Biochemist: Our target is the regulatory protein RecX, a bacterial protein that modulates the recombinase RecA, and the binder is a nanobody. Residues are counted straight along each chain, not by an antibody scheme.
Target, RecX: MTESTSRRPAYARLLDRAVRILAVRDHSEQELRRKLAAPIMGKNGPEEIDATAEDYERVIAWCHEHGYLDDSRFVARFIASRSRKGYGPARIRQELNQKGISREATEKAMRECDIDWCALARDQATRKYGEPLPTVFSEKVKIQRFLLYRGYLMEDIQEIWRNFAD
Starting nanobody: EVQLQESGGGLVQAGGSLRLSCAASGSLASYEAMGWYRQAPGKQREVVAVIGITGRKIYVDSVKGRFTISRDNAKNTVYLQMNSLKPEDTAVYYCNVDRGPNDDYDEWGKGTLVTVSS

In silico complex, binder last:
């Protein structure tokens, strides 16, 4: 019994995967490369695409040429999105590093983003602990620990109580 | 698991337009990407256009500016508006819905033939 259908060329299969991945959301180039290199979950378990390094570079080049990949755009959108979800700058920096964004690119984007991290930290704290914020030492420690976990810097965290004076 | 039914194919003269519809038998809310693919005679199936759950749209070069993908979540339907059709667009067009790019769980329609005469 001969195979009734031949497998599509590796480039076409990689391009199909890339388009489906990018249609969901924006990605960094490294994030896309990692996803494309991952085994395909076939019916009988993981399968590898028999693609050459040239096939990968051709797909990546196509994505850049058509504006579907742009790391600067990705970083700016990522910072805006994560800050709106209540995450602070230390955590966002760590996440961007994991996505292959250089320290230099991350710091440039942080300088340009014009986000008031103290105001966001206060908002996160008041949403969880109420308003006005507790000033009892044991409660302040809990709030500081929560905000540190969210990735806020202690310099911003300390300021959330200083702004209660009228 | 949904079933997909394409419609809207047919014979059209070059320069003409067609609108393909892909009706799903159930909700598309759990699918992250939906798209149109085509297979010309003697050629491999290729991606034409994909729309993501957030409304992002991606088109291949040969159709960009001429084709528009869209969806109607209330009707569980995905559309492909094809304008300025060329003989090179002749193919069987397939609808596809995909649960996620990391999973190989997608559903295909049966296809609808589009023939563009010169």
């Amino acid at each position: 019994m001969t195979e009734s259908t031949s497998r599509r060329p590796a480039y076409a299969r990689l391009l199909d995967r890339a388009v489906r991945i990018l249609a969901v959301r924006d990605h960094s180039e490294q994030e896309l490369r990692r996803k494309l290199a991952a085994p395909i979950m076939g019916k009988n378990g993981p399968e590898e695409i028999d693609a050459t390094a040239e096939d990968y570079e051709r797909v990546i080049a196509w994505c850049h040429e058509h504006g579907y990949l742009d790391d600067s755009r990705f970083v700016a959108r990522f910072i805006a999105s994560r800050s709106r979800k209540g995450y602070g700058p230390a955590r966002i920096r760590q996440e961007l590093n994991q996505k292959g964004i250089s320290r230099e690119a991350t710091e440039k984007a942080m300088r340009e983003c014009d986000i008031d991290w103290c105001a966001l930290a206060r908002d996160q704290a008041t949403r969880k602990y109420g308003e006005p914020l507790p000033t009892v030492f044991s409660e302040k420690v809990k709030i500081q620990r929560f905000l540190l976990y969210r990735g806020y810097l202690m310099e911003d965290i300390q300021e959330i109580w200083r702004n209660f004076a009228d | 698991e949904v079933q997909l039914q394409e419609s809207g194919g047919g014979l059209v003269q070059a320069g003409g337009s067609l609108r393909l519809s892909c009706a799903a038998s159930g909700s598309l809310a759990s699918y992250e990407a939906m798209g149109w693919y085509r297979q010309a005679p003697g050629k491999q199936r290729e991606v034409v256009a994909v729309i993501g759950i957030t409304g992002r749209k991606i088109y291949v070069d040969s159709v960009k500016g001429r084709f528009t993908i869209s969806r109607d979540n209330a009707k569980n339907t995905v559309y492909l508006q094809m304008n300025s059709l060329k003989p090179e667009d002749t193919a069987v067009y397939y609808c596809n819905v995909d649960r996620g790019p990391n999973d190989d769980y997608d559903e295909w329609g049966k296809g609808t033939l589009v023939t563009v005469s010169s």
How does this first parent sit?

Structural biologist: One caution first: every structure and outcome we discuss is computed, not measured at the bench. In the model, the nanobody lies mainly against a target helix running from Asp16 to Val24. Binder Ile58 and Val50, from CDR2, pack on the target's Val19 and Ala23. Binder Asp98 and Asp106, from CDR3, form salt bridges with target Arg20, and framework Tyr37 hydrogen-bonds to target Asp16 and Arg20. At one edge, binder Arg56 hydrogen-bonds to the backbone of target Leu22; at another, binder Asp61 hydrogen-bonds to target His66.

Biochemist: Take two CDR2 positions and one in CDR3. Good or bad for binding: p.Lys57Val + p.Tyr59Val + p.Asp98Glu?

Structural biologist: Bad, by a wide predicted margin, so the parent stays. In the parent, Lys57 only grazes target Tyr68, the backbone of Tyr59 hydrogen-bonds to that same tyrosine, and Asp98 pairs with target Arg20. The mutant never settles into a dependable pose, so its new contacts can't be read. Glutamate keeps the negative charge of aspartate, so lost charge is not an obvious explanation, and nothing shows which mutation does the harm.

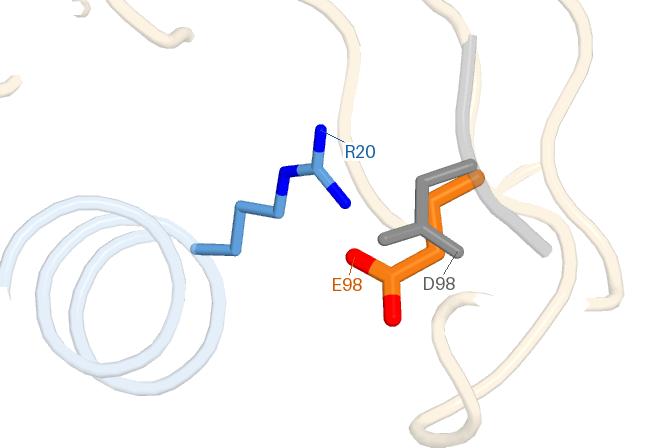
Binder p.Asp98Glu beside target Arg20, with the old side chain in gray, the new one in orange and the target in blue. The close-ups each come from a single predicted structure, whose polar contacts are dashed; the text goes by what most predictions agree on, which may be fewer bonds.

Biochemist: Now one CDR2 mutation and two in CDR3. Say what p.Arg56Lys + p.Asn96Gly + p.Asp98Tyr does to the interaction with the target.

Structural biologist: Nothing notable; the interaction is predicted to hold about as well, and the parent stays. Lys56 keeps the hydrogen bond to the backbone of target Leu22 and the contact with Ala23. It leaves target Arg25 but gains a salt bridge with target Asp26. Tyr98 still packs on target Arg20, without the salt bridge, and Gly96 loses the light touch Asn96 had there. Binder Asn102 also gains a backbone-to-backbone hydrogen bond with target Met41. Perhaps these gains offset the lost charge pairing.

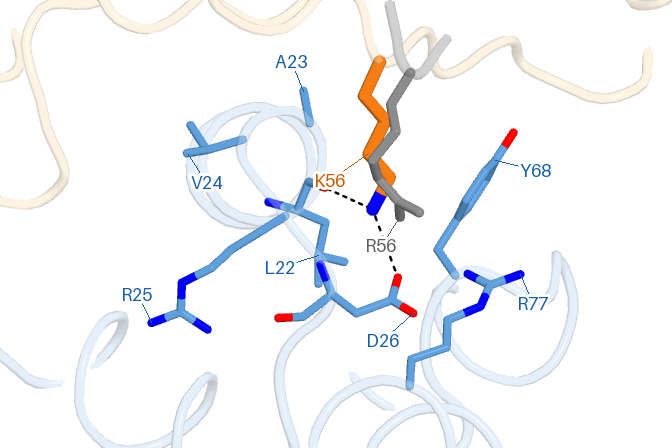
Binder p.Arg56Lys near target Leu22, Ala23, Arg25 and Asp26.

Biochemist: If p.Gly52Asn + p.Thr54Tyr + p.Asp98Ala went into the binder, two in CDR2 and one in CDR3, would the complex be more or less stable?

Structural biologist: Less stable, a plain predicted loss, and the parent is kept. Asn52 does gain something: it packs on target Ala23 and hydrogen-bonds to its backbone, where Gly52 only brushes it. Tyr54 loses the slight touch Thr54 had on target Ala23 and Val24. Ala98 still packs on target Arg20 but has no charge to pair with it. The whole pose shifts too: binder Asp61 loses its hydrogen bond to target His66, and Val50 leaves target Ala23, while Val60 reaches target Trp62. The new contacts probably don't repay the lost ones, but the blame can't be divided.

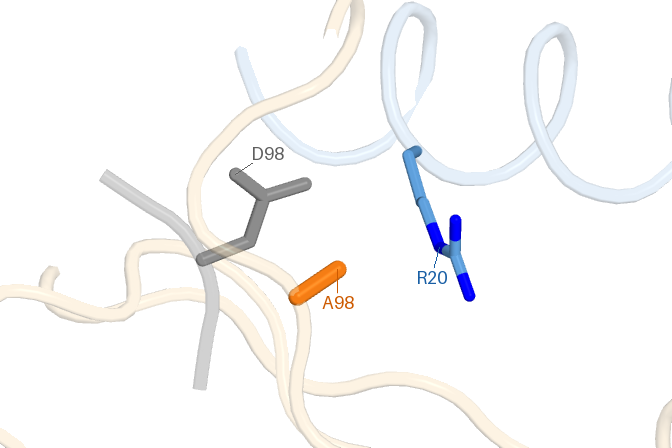
Binder p.Asp98Ala beside target Arg20.

Biochemist: Next come one mutation in each CDR. We are deciding which designs to keep, so should the p.Glu32Ile + p.Lys57Thr + p.Asp103Leu mutant bind worse than the parent?

Structural biologist: No, it is expected to bind better, a plain gain, and it becomes the new parent. Glu32 only brushes target Val24, whereas Ile32 packs on it. Asp103 has no steady contact, whereas Leu103 packs on target Met41 and its backbone hydrogen-bonds to target Arg20. Thr57 grazes target Tyr68 just as Lys57 did. There are costs: Asp106 loses its salt bridge with target Arg20, and Tyr37 its hydrogen bond there, though Asp104 now pairs with target Arg13. A likely reason is that two acidic side chains give way to hydrophobic ones beside hydrophobic target residues, but their shares can't be separated.

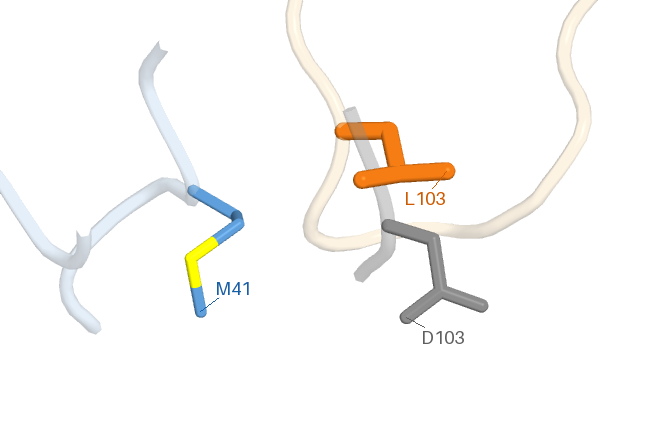
Binder p.Asp103Leu beside target Met41.

Biochemist: On that parent, two CDR2 positions change. Is the p.Arg56Glu + p.Ile58Trp mutant a stronger or weaker binder?

Structural biologist: Weaker, by a large predicted margin, so the parent stays. In the parent, Arg56 hydrogen-bonds to the backbone of target Leu22 and packs on Ala23 and Arg25. Ile58 nestles among target Val19, Leu22, Ala23, Trp62 and Tyr68. With both replaced, no trustworthy pose emerges. Glutamate reverses the charge and tryptophan is far bulkier than isoleucine, so either could be responsible. Arg56 does lie near two like-charged target residues, Arg73 and Arg77, yet a negative charge brings no predicted benefit here.

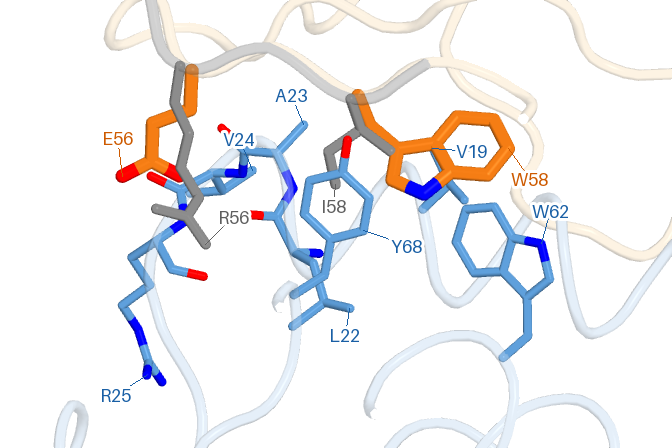
Binder p.Arg56Glu and p.Ile58Trp laid onto the parent's pose, near target Leu22, Ala23, Arg25 and Trp62.

Biochemist: Good or bad for binding: p.Ile58Gly in CDR2 + p.Glu107Asp in CDR3?

Structural biologist: Bad, and again the predicted drop is large; the parent carries on. Glu107 has no steady contact with the target, and aspartate keeps its charge. Ile58 touches five target residues, and glycine has no side chain to replace any of that. So the loss at 58 is the likelier cause, though the pair is never split and the mutant's pose is too uncertain to inspect.

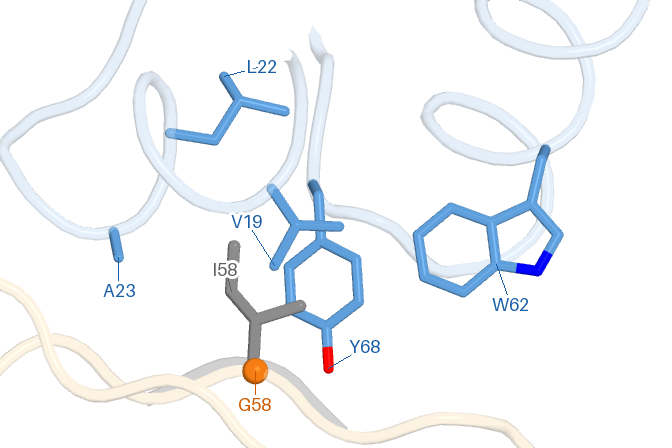
Binder p.Ile58Gly laid onto the parent's pose, near target Val19, Leu22, Ala23, Trp62 and Tyr68.

Biochemist: Say what p.Ile58Lys + p.Tyr59Ile, neighbours in CDR2, does to the interaction.

Structural biologist: It loosens it severely, according to the prediction, and the parent stays. Ile58 sits in that mostly hydrophobic pocket, and the backbone of Tyr59 hydrogen-bonds to target Tyr68. The mutant has no reliable placement. A lysine charge is probably unwelcome among target Val19, Leu22 and Ala23, but Tyr59 changes at the same time, so the effect isn't isolated.

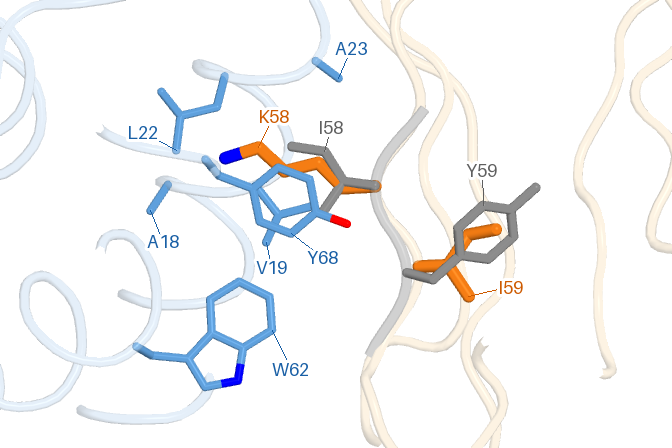
Binder p.Ile58Lys and p.Tyr59Ile laid onto the parent's pose, near target Val19, Leu22, Ala23 and Tyr68.

Biochemist: If p.Ile58Met in CDR2 + p.Asp98Tyr in CDR3 went into the binder, would the complex be more or less stable?

Structural biologist: Much less stable, by the prediction, so the parent holds its place. This time the pose is readable. Met58 keeps target Val19, Leu22, Ala23 and Tyr68 but loses Trp62. Tyr98 packs on target Arg20 without the salt bridge. Leu103 loses its backbone hydrogen bond to Arg20, while Tyr37 gains a hydrogen bond to that residue. The missing charge pair may contribute, but p.Asp98Tyr came out level in earlier company, so it can't be assumed to explain the fall.

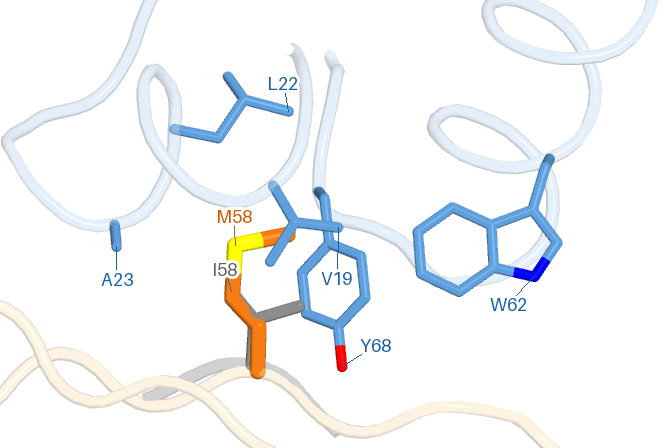
Binder p.Ile58Met near target Val19, Leu22, Ala23, Trp62 and Tyr68.

Biochemist: Turn to CDR1 and the tip of CDR2. Should the p.Ala33Leu + p.Thr54Gly mutant bind the target worse than the parent?

Structural biologist: No, it should bind better, a plain predicted gain, and it takes over as the parent. Ala33 only brushes target Arg20, while Leu33 packs on it. Gly54 gives up no more than a faint touch on target Val24. Around them, Tyr37 regains its hydrogen bond to Arg20, Gln44 packs on target Arg8, and Val47 packs on target Val19. In exchange, Leu103 leaves target Met41, and its backbone bond to Arg20 goes. The larger hydrophobic side chain at 33 plausibly helps, but the two mutations arrive together.

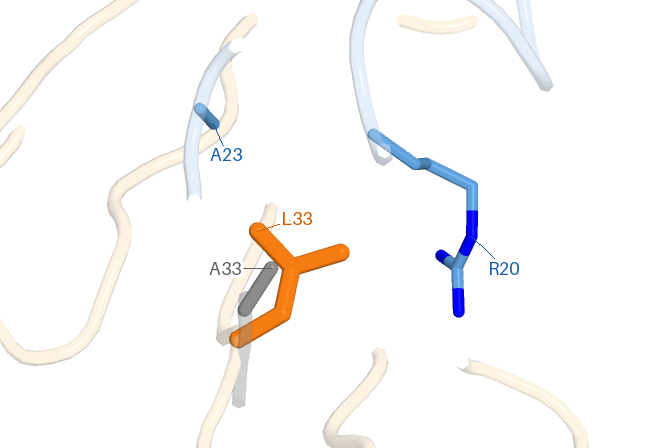
Binder p.Ala33Leu near target Arg20 and Ala23.

Biochemist: With that parent, three CDR2 positions change. Is the p.Gly52Lys + p.Thr57Ile + p.Ile58Leu mutant a stronger or weaker binder?

Structural biologist: Weaker, and far so in the prediction; the parent remains. Gly52 and Thr57 only skim target Ala23 and Tyr68, while Ile58 makes its usual broad contact. No dependable pose appears for the mutant. Leucine is as hydrophobic as isoleucine, so lost greasiness at 58 is not the answer. Lys52 brings a long charged chain to a spot that held glycine, which is one possible cause among three.

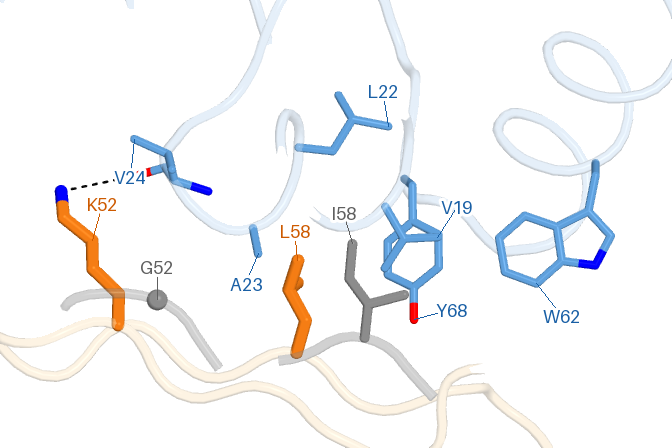
Binder p.Ile58Leu and p.Gly52Lys near target Val19, Leu22, Ala23 and Trp62.

Biochemist: Good or bad for binding: p.Leu33Ser in CDR1 + p.Val50Leu in CDR2?

Structural biologist: Bad, with a large predicted loss, so the parent stays. Ser33 gives up the packing on target Arg20 and merely grazes Ala23. Leu50 keeps Val50's contacts with target Val19 and Ala23 and even adds Arg20. Yet Asn96 loses its hydrogen bond to Arg20, and Leu103 pulls away from Arg20 and Ile21. Small, polar serine probably can't replace leucine's contact, though Leu50 may also disturb the fit.

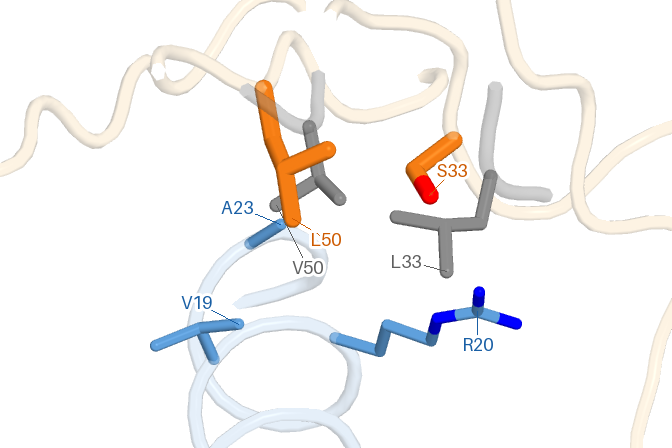
Binder p.Val50Leu and p.Leu33Ser near target Val19, Arg20 and Ala23.

Biochemist: Say what p.Tyr59Ser in CDR2 + p.Leu103Glu in CDR3 does to the interaction.

Structural biologist: It loosens it, a plain rather than drastic predicted loss, and the parent stays. In this parent, Leu103 packs on target Arg20, Ile21 and Val24; Glu103 holds no steady contact, not even a salt bridge with Arg20. Tyr59 only brushes target Trp62 and Tyr68, and Ser59 gains a backbone hydrogen bond to Tyr68. Losing the hydrophobic contact at 103 is the likelier reason.

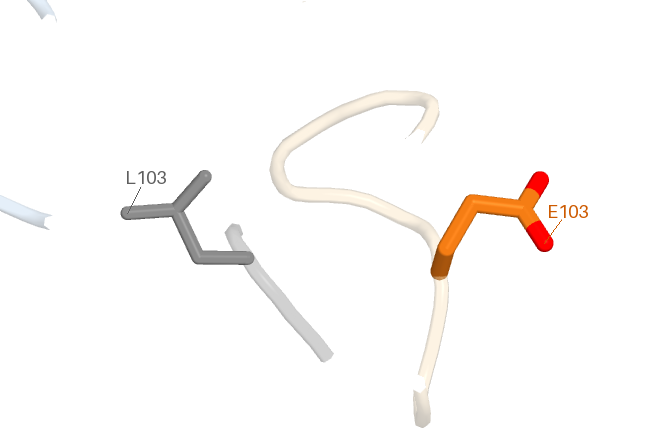
Binder p.Leu103Glu, with the old binder laid onto the new pose and no target residue close enough to be drawn.

Biochemist: If p.Ile32Val + p.Ile58Met + p.Asp98Glu went in, one per CDR, would the complex be more or less stable?

Structural biologist: Far less stable, as modelled, so the parent is retained. Shorter Val32 only brushes target Val24. Met58 again misses Trp62 while keeping its other target contacts, and Glu98 preserves the salt bridge with Arg20. Binder Val47 also leaves target Val19. These visible losses look too small to explain so large a drop.

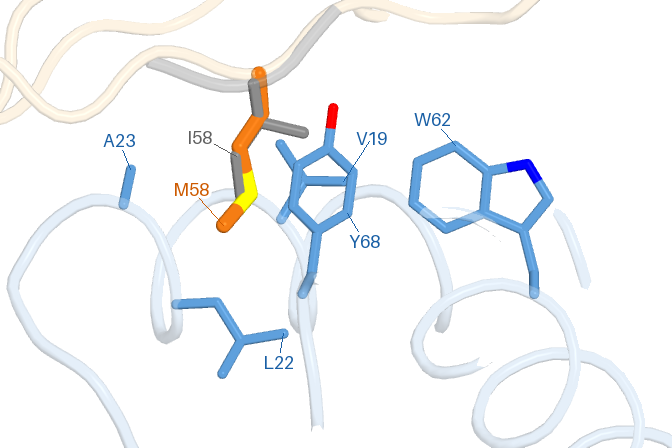
Binder p.Ile58Met, in the mutant with p.Ile32Val and p.Asp98Glu, near target Val19, Leu22, Ala23, Trp62 and Tyr68.

Biochemist: Should the p.Leu33Phe + p.Leu103Thr + p.Asp106His mutant, one change in CDR1 and two in CDR3, bind worse than the parent?

Structural biologist: Yes, much worse, the prediction says, and the parent stays. Phe33 still packs on target Arg20. Thr103 drops Arg20, Ile21 and Val24 for a faint touch on Met41. His106 packs on and hydrogen-bonds to Arg20, but the salt bridge is gone. Asp104 finds new salt bridges with target Arg8 and Arg13, while Ile32 leaves Val24 and Val50 leaves Ala23. Threonine's smaller, more polar side chain may be part of the problem; the three are not separable.

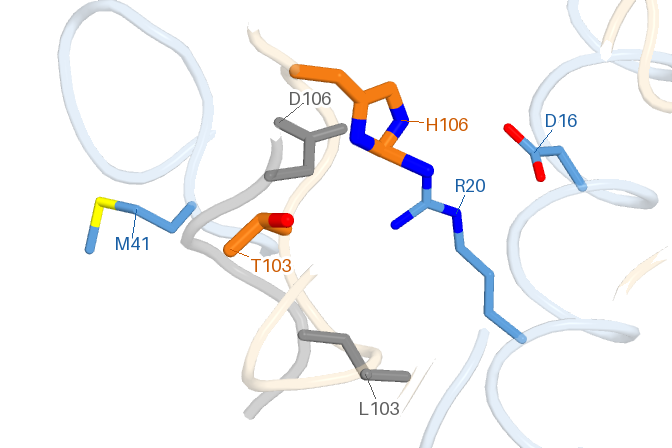
Binder p.Leu103Thr and p.Asp106His near target Asp16, Arg20 and Met41, with the old binder laid onto the new pose.

Biochemist: Is the p.Leu33Trp + p.Arg56Pro + p.Asp106Val mutant, again one per CDR, a stronger or weaker binder?

Structural biologist: Weaker, by a large predicted margin, so the parent is unchanged. Its Arg56 hydrogen-bonds to the backbones of target Leu22 and Tyr68, and Asp106 pairs with Arg20. Proline's side chain can't form those hydrogen bonds, and valine has no charge for the salt bridge. Either loss could matter, as could bulky Trp33, but the mutant's pose is too unsure to tell.

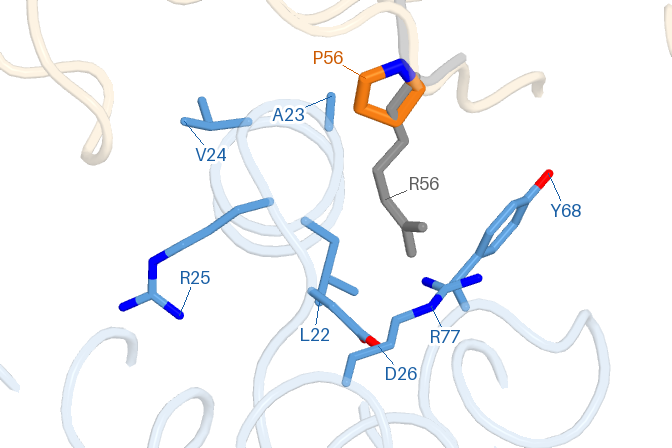
Binder p.Arg56Pro laid onto the parent's pose, near target Leu22, Ala23, Arg25 and Tyr68.

Biochemist: Which design stands at the end?

Structural biologist: The parent carrying p.Glu32Ile, p.Ala33Leu, p.Thr54Gly, p.Lys57Thr and p.Asp103Leu. It is predicted to bind far better than the starting nanobody, with moderate confidence in its modelled interface.
Final nanobody: EVQLQESGGGLVQAGGSLRLSCAASGSLASYILMGWYRQAPGKQREVVAVIGIGGRTIYVDSVKGRFTISRDNAKNTVYLQMNSLKPEDTAVYYCNVDRGPNLDYDEWGKGTLVTVSS

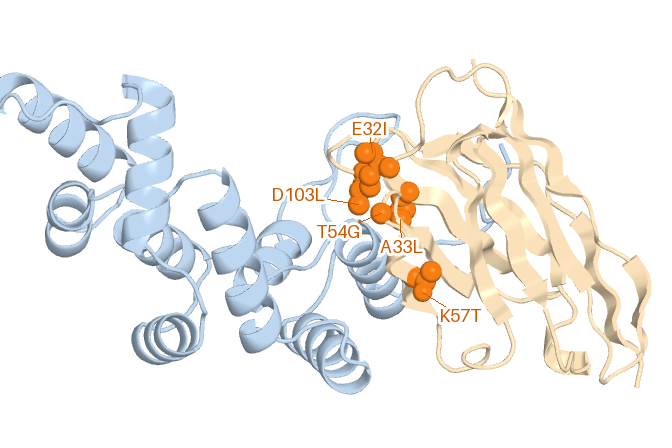
The whole final complex, with the target in pale blue, the binder in pale orange and the side chains that differ from the start as orange spheres.

Biochemist: So what does this target want from a binder?

Structural biologist: The predictions favor a hydrophobic centre ringed by well-placed charges. Position 58 is the steadiest lesson: isoleucine fits the pocket formed by target Val19, Leu22, Ala23, Trp62 and Tyr68, and mutants with Trp, Gly, Lys, Met or Leu there all fall far behind, though always with other changes. Keep Val50 beside it.

Positions 32, 33 and 103 favor medium-sized hydrophobic side chains, here Ile, Leu and Leu. Mutants with Ser, Phe or Trp at 33, or Glu or Thr at 103, do worse, again in company.

Position 56 wants a positive side chain that can hydrogen-bond to the backbone of target Leu22. Lysine is tolerated in one early mutant; avoid glutamate and proline.

For target Arg20, keep acids at 98 and 106. The case is softer at 98, where tyrosine once comes out level. Tyr37 and Asp61 are never mutated, so retaining them rests on their contacts alone.

Above all, avoid polar or charged replacements in the hydrophobic centre, and don't trust a new contact by itself: several losing mutants gain some.